Scientist: The target is an acylphosphatase from Methanosarcinales. Where does the antibody Fv sit on it?

Colleague: On a mostly helical surface and its adjoining loops. All structures here are computed, as is every verdict on whether a change strengthens, weakens or maintains binding.

Scientist: The target sequence is: MDGRYYNVTVTGDVQDIGFRNFIESTANLYHVRGYVFNDPDGSVRMLCGGSVESVNELFHAIQTRAPPGISIGQFVKDEIITDIDLNIPSEFLKLGTDEIADIGRKLEGC

The starting Fv is: VH: EVQLQQSGPELVQPGASVKISCKTSGYTSFTPLFHWVKQSHGKSLEWIGGILLSDGATSYKQSFKDKATLTVDKSSSTAYMELNSLTSEDSAVYYCATLLGLYWGQGTLVTVSA VL: DILLTQSPAILSVSPGERVSFSCRASQSVDINLHWFQQRINGSPRLLIEYISKSLSGIPSRFSGSGSGTDFTLTINSVESEDIADYYCQQLKNRLSTFGSGTKLEIK

A model of the two together, with the target as the first chain:
């Protein structure tokens, strides 16, 4: 499948269950695969995989249409260039604490 | 500014098919999710289905799966809905919408006359 | 399918009154509940997204609230230009439902 991978960090007043639910729902609407979770540093982090068009639509929606109570400071994306399948799920998932430890190891390997 | 321009009104006979177009234009090159909505005269909005421009993936309300076929032309940023085997119950205004309902087309009147 | 039930079908109020539109979902829609206005002969217009986020250019008299399965659109002081049909919509997992609608009339 033609696709790109992105590691995304969103700073600001962003750690809210509604924000991660919004990201999960919107990503699945656009067939973007990956994960979203709260990082202990106060940011929201994502690993995103999908077509350039779908990923760009997701990123635009996050920055312009987030639910009330979200104040985005910075939206930082880094493309992950790899020949290796990152073995991310076929859908986009909101992660809990246990799953975050696993994902942290995978993001560091990139 | 994003604009959705739908094809013009259709007057058709029962049993025929019709294909409605919805072309996006404006400031975005984003790959929108198109939604199609039916509204019979004096009635409520009824969601028909959606199609993702980037890969052509579709979703349909169950009652429209045998009635509507959604397609896209990525090169022209145009979505299409074909309605088949038309009956008088298909007479309605049909809307397209994108960017999660932020932009709507002007509607296309389809009239199925005996 | 998720059903959205709007009540009442018709609201008749005087100018300046506060009015509330009810939308009830057959199961939780999380934050994925949106409100549209449709004036006669017009296309639908997005008023409120994600329960309570007002779109740019929407008058401040419109507000949304609710959680889980029970949602409300409120017009704090109705004006004549608010005569329209109002619809709730859910959009989750690439499937969507509109409510049956509530018609607002001015007495």

Colleague: Numbering is sequential along each chain. Antibody residues carry VH or VL, and unprefixed residues are the target's.

Scientist: What does VL N32S + VL R94W do?

Colleague: It is predicted to impair binding severely, and no reliable pose emerges. In the parent sequence, VL N32 hydrogen-bonds to S25, while VL R94 lies against N28 and L29 and hydrogen-bonds to H31. Either replacement could disturb these polar contacts.

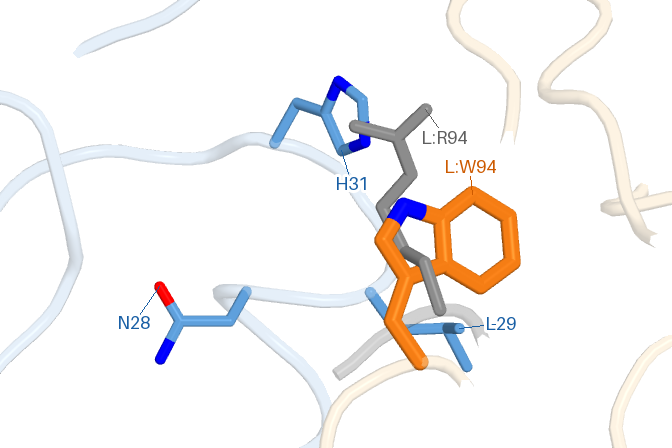
VL R94W beside target N28, L29 and H31, with the old side chain gray, the new orange and target residues blue. In every panel, a dashed line is a polar contact in that particular model; the discussion ignores those that don't recur across predictions.

Scientist: And VH P32N + VL N32F?

Colleague: That is a far better predicted binder and becomes the parent sequence. In CDR-H1, proline made no lasting contact, whereas asparagine hydrogen-bonds to S54 and E57. In CDR-L1, phenylalanine trades the S25 hydrogen bond for packing against N21, F22 and S25. Both polar pairing and ring burial may contribute.

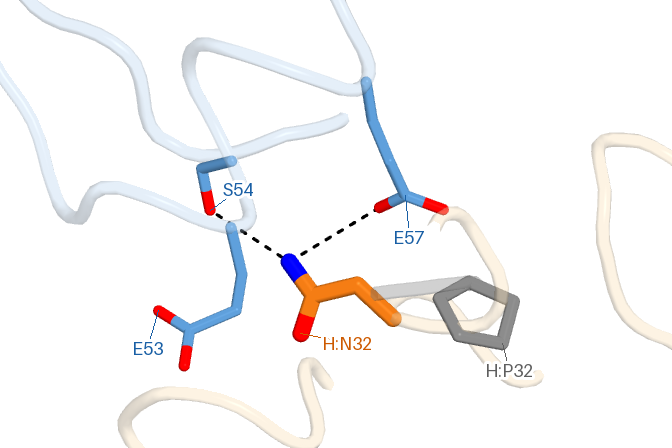
VH P32N with target E53, S54 and E57.

Scientist: What about VH S29L + VL K92R?

Colleague: The pair is expected to help greatly and is carried forward. VH L29 rests on H60, giving a nonpolar contact where serine had no steady partner. VL R92, like the lysine, only grazes the target, but neighboring VL N93 gains hydrogen bonds to S25 and N28.

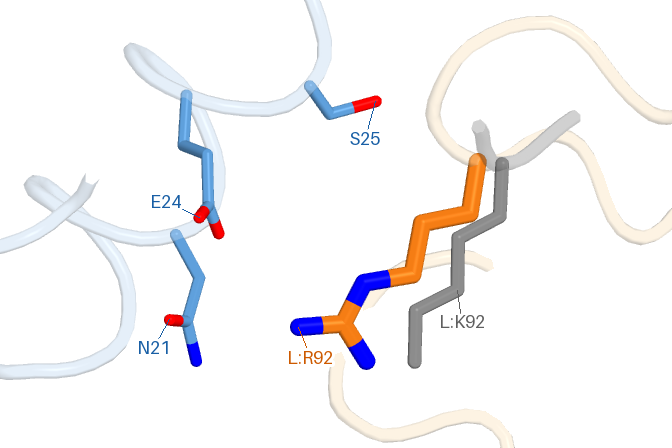
VL K92R near target N21, E24 and S25.

Scientist: How does VH F30Q + VL D30Q + VL I31R fare?

Colleague: It is far less likely to bind, by the model, with no dependable placement. VH F30 covered E57, H60 and A61, VL I31 lay against G18, F22 and P67, and VL D30 hydrogen-bonded to N21. Making both hydrophobic side chains polar plausibly spoils their packing.

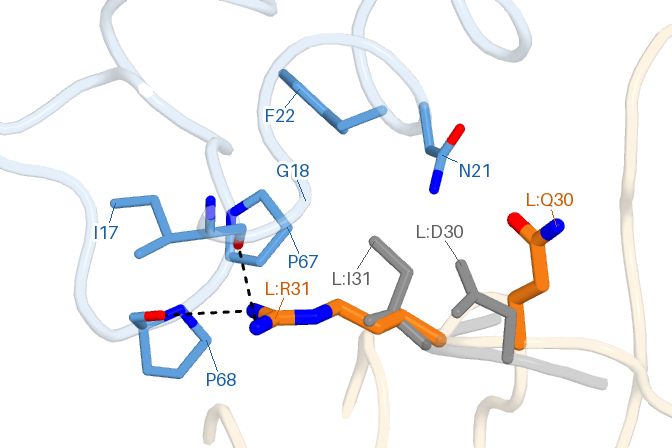
VL I31R + VL D30Q with target G18, N21, F22 and P67.

Scientist: Take VH N32R + VL E49P + VL R94G.

Colleague: This variant is predicted to destabilize the complex greatly, leaving its pose uncertain. It replaces the asparagine bonded to S54 and E57, the framework glutamate salt-bridged to R65, and the arginine lying on N28 and H31. Any of these could be responsible.

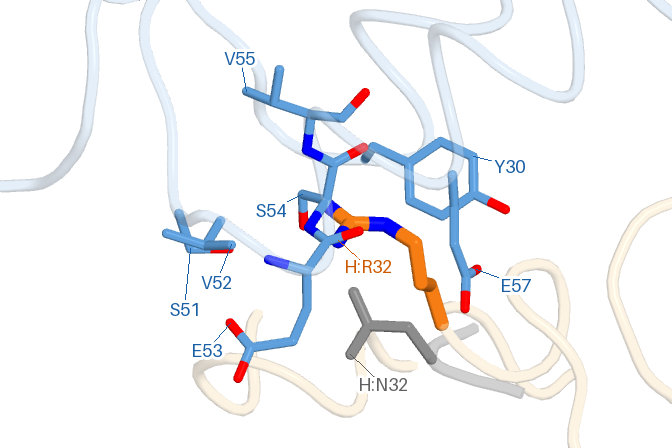
VH N32R overlaid on the parent's pose, among target Y30, E53, S54 and E57.

Scientist: What happens with VH A57K + VL S54L?

Colleague: It is a poorer predicted binder. Lysine leans on H31 as alanine did, and VL position 54 has no steady target contact either way. Packing on E53 and N28 fades elsewhere while other contacts appear, so the cause is unclear.

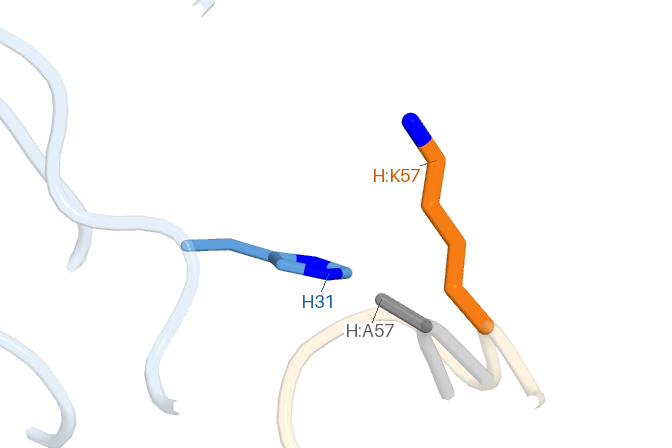
VH A57K beside target H31.

Scientist: And VL F32H + VL N93S?

Colleague: They are expected to hurt badly. The more polar histidine only brushes N21 and S25, giving up phenylalanine's contact with F22. The shorter serine lacks asparagine's hydrogen bonds to S25 and N28. Both positions seem to loosen their hold on this helix.

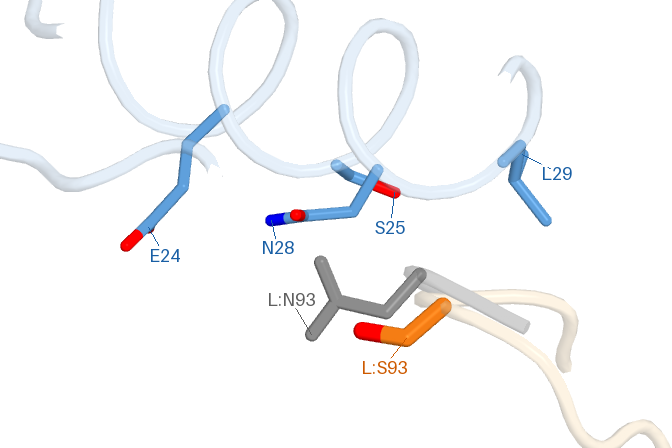
VL N93S with target E24, S25, N28 and L29.

Scientist: What about VH L102R + VL S52N?

Colleague: The model makes this much less likely to bind and cannot place it with confidence. VH L102 in CDR-H3 packed against R65, so an arginine there may be repelled. VL S52 hardly reached P68, though its mutation could also matter.

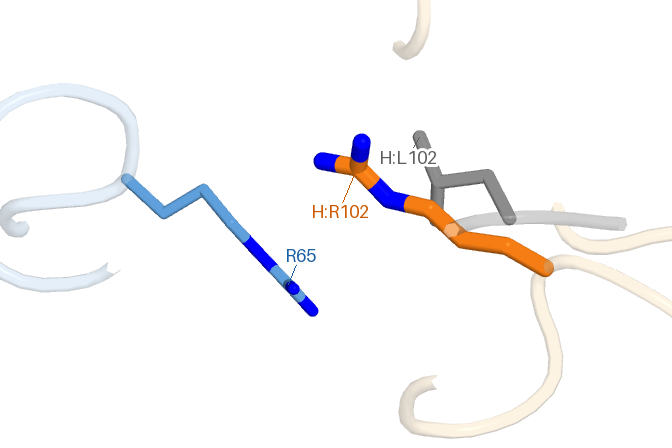
VH L102R beside target R65.

Scientist: How about VH L52N + VL R92W?

Colleague: It is predicted to impair binding sharply, with no trustworthy pose. VH L52 in CDR-H2 nestled against the Y30 and H31 rings, which probably suit asparagine less. Tryptophan also adds a bulky ring where arginine skimmed N21, E24 and S25.

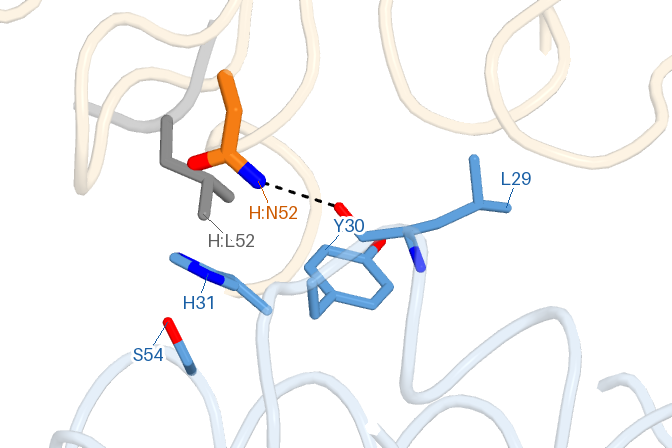
VH L52N with target L29, Y30, H31 and S54.

Scientist: What comes of VH L100D + VL Y50S?

Colleague: A far poorer predicted binder, whose placement is unresolved. VH L100 made a backbone hydrogen bond to R65, and VL Y50 packed against F22 and P67. Serine is probably too small to cover that nonpolar patch, and aspartate introduces a charge.

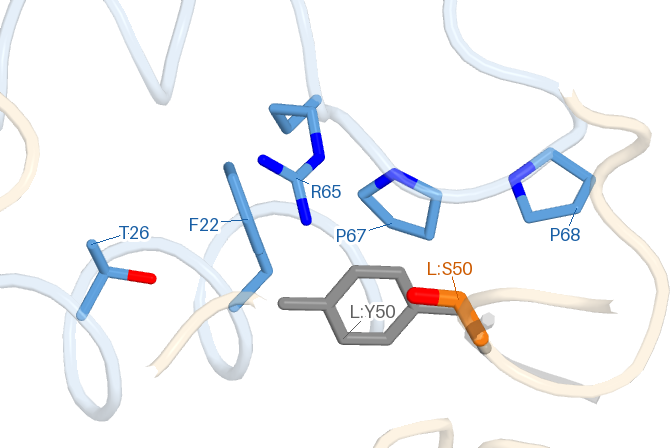
VL Y50S overlaid on the parent's pose, near target F22, R65 and P67.

Scientist: And VH L100D + VL N93D?

Colleague: This is predicted to destabilize the complex substantially. VH D100 forms a salt bridge with R65 in place of the backbone bond. VL D93 keeps its backbone bond to S25 but loses the hydrogen bond to N28. The cost of shedding water from the new carboxylates may outweigh the bridge.

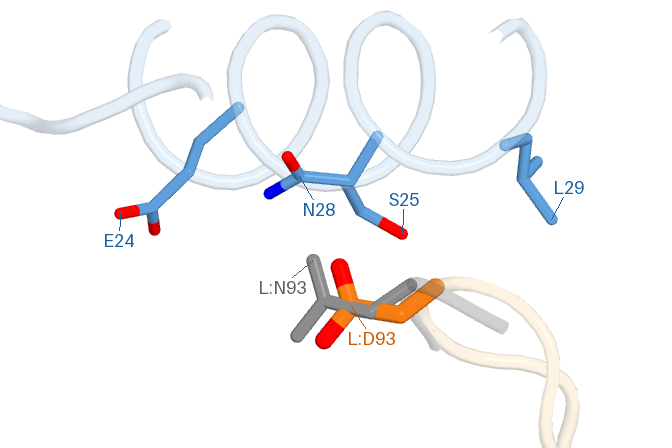
VL N93D with target E24, S25, N28 and L29.

Scientist: What does VH F30T + VH A57K + VL R92K do?

Colleague: It is expected to hurt greatly, and no convincing pose results. Threonine probably cannot span E57, H60 and A61 as phenylalanine did. The lysines alter the H31 contact and the position skimming S25, so the blame cannot be assigned.

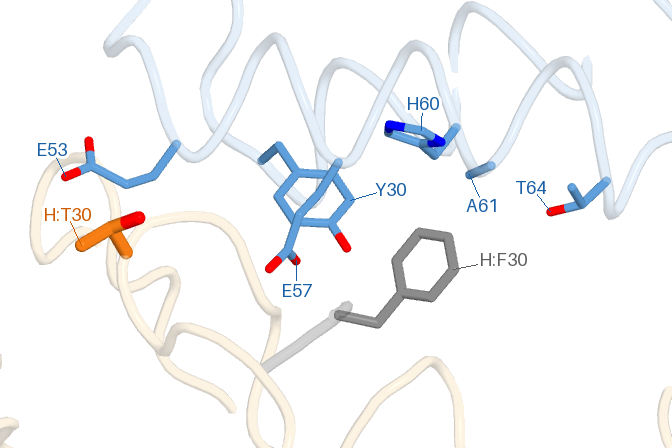
VH F30T overlaid on the parent's pose, beside target E57, H60 and A61.

Scientist: Consider VH S54H + VH L102E.

Colleague: The variant is less likely to bind, by the model. Glutamate swaps leucine's packing on R65 for a salt bridge, while histidine scarcely meets E53, where serine fitted. VH N32 also loses its hydrogen bonds to S54 and E57, which may cost more than the bridge supplies.

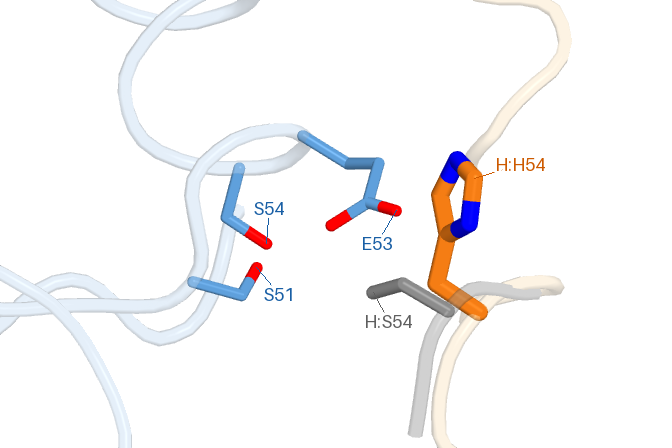
VH S54H with target S51, E53 and S54.

Scientist: What about VH L52F + VL Y50M?

Colleague: It is predicted to impair binding heavily, without a reliable pose. Both replacements are hydrophobic, so shape may matter: a rigid ring replaces leucine against Y30 and H31, and a flexible chain replaces tyrosine against F22 and P67.

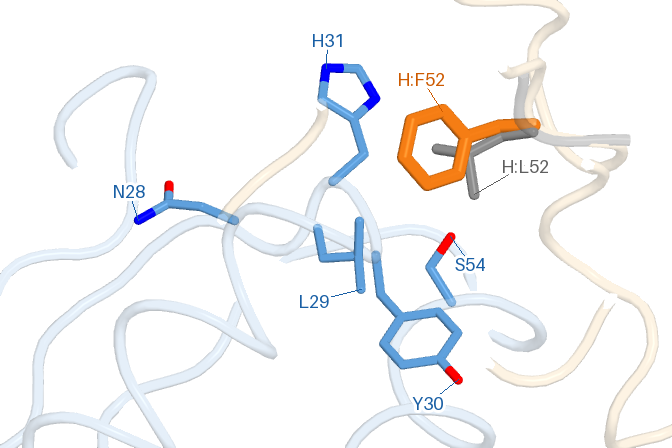
VH L52F with target L29, Y30 and H31.

Scientist: And VH L99G + VL S54L + VL L91Q?

Colleague: This is predicted to improve binding and becomes the parent sequence. VH L99 only grazed R65, whereas glycine makes a backbone hydrogen bond to it, and VH F30 now packs on R65 too. Removing the side chain may let CDR-H3 settle closer. VL Q91 gives up leucine's packing on L29, and VL L54 has no steady target contact, so neither offers an obvious gain.

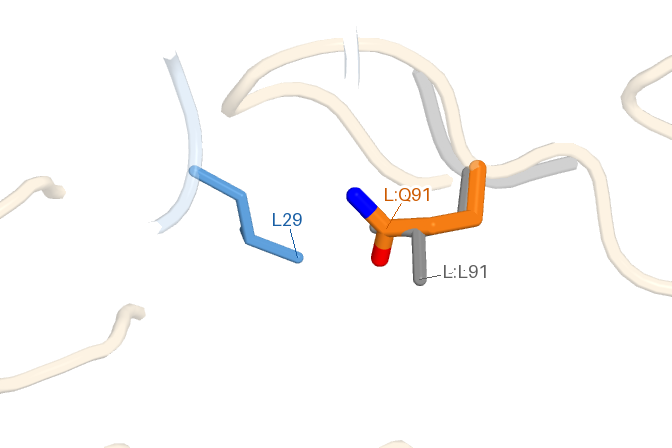
VL L91Q beside target L29.

Scientist: How does VH N32L + VH L100A + VL Q91S fare?

Colleague: It is a poorer predicted binder. VH L32 packs against Y30, E53, S54 and E57 but loses asparagine's hydrogen bonds. VH A100 retains the backbone bond to R65 without leucine's contact with Y30, and VL S91 only brushes S25. The added packing apparently fails to cover these losses.

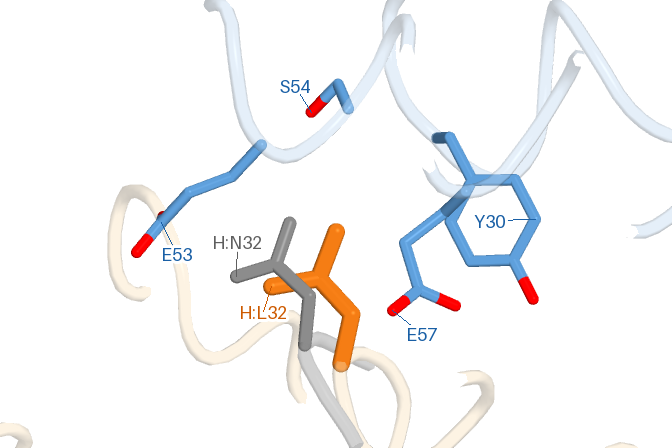
VH N32L with target Y30, E53, S54 and E57.

Scientist: What about VH F30Y + VL D30R?

Colleague: They are expected to hurt considerably. Tyrosine packs on and hydrogen-bonds to H60 but gives up phenylalanine's contacts with E57, A61 and R65, perhaps because its hydroxyl shifts the ring. Arginine loses aspartate's hydrogen bond to N21.

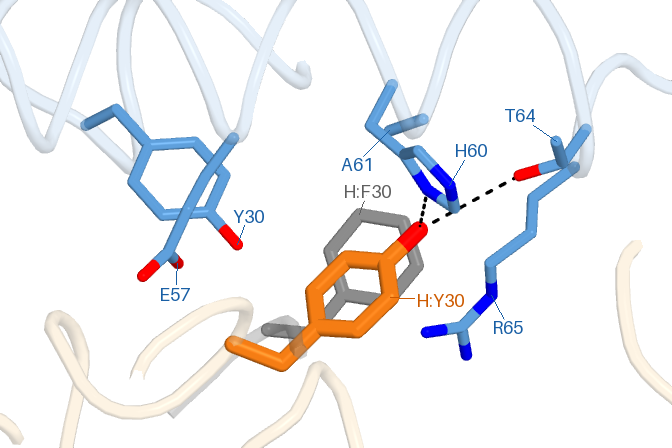
VH F30Y with target E57, H60, A61 and R65.

Scientist: Which design comes out best?

Colleague: The one with VH S29L + VH P32N + VH L99G + VL N32F + VL S54L + VL L91Q + VL K92R. It is a far better predicted binder than the start, with a confidently modelled interface.

Its sequence is: VH: EVQLQQSGPELVQPGASVKISCKTSGYTLFTNLFHWVKQSHGKSLEWIGGILLSDGATSYKQSFKDKATLTVDKSSSTAYMELNSLTSEDSAVYYCATGLGLYWGQGTLVTVSA VL: DILLTQSPAILSVSPGERVSFSCRASQSVDIFLHWFQQRINGSPRLLIEYISKLLSGIPSRFSGSGSGTDFTLTINSVESEDIADYYCQQQRNRLSTFGSGTKLEIK

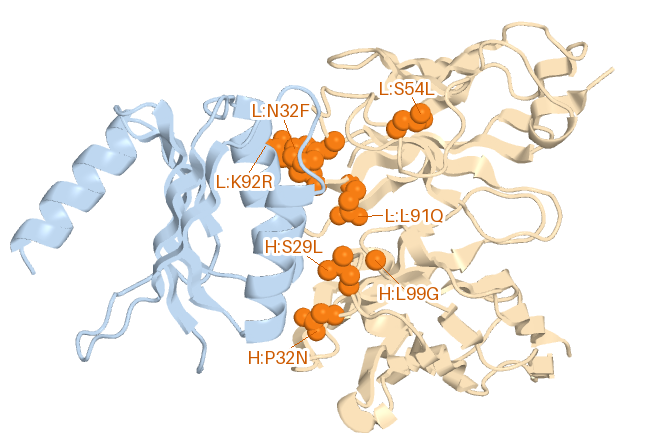
The whole final complex, with the target pale blue, the binder pale orange and side chains differing from the start as orange spheres.

Scientist: So what does this target want from a binder?

Colleague: The mutations came in groups, so individual preferences are inferences. The predictions favor well-fitted nonpolar side chains: VL I31, VL F32 and VL Y50 around F22 and P67, VH L29 and VH F30 over H60, and leucines at VH positions 33, 52 and 100 around Y30.

They also favor specific polar partners: VH N32 for S54 and E57, VL D30 for N21, and VL N93 and VL R94 along S25, N28 and H31. R65 is held by backbone bonds from VH G99 and VH L100, packing from VH L102 and a salt bridge from VL E49, while VH K74 pairs with E53.

The predictions argue against shrinking or reshaping the hydrophobic anchors, making them polar, or removing those asparagines' hydrogen bonds. They also discourage trading CDR-H3 leucines for charged residues, even when a new salt bridge to R65 forms.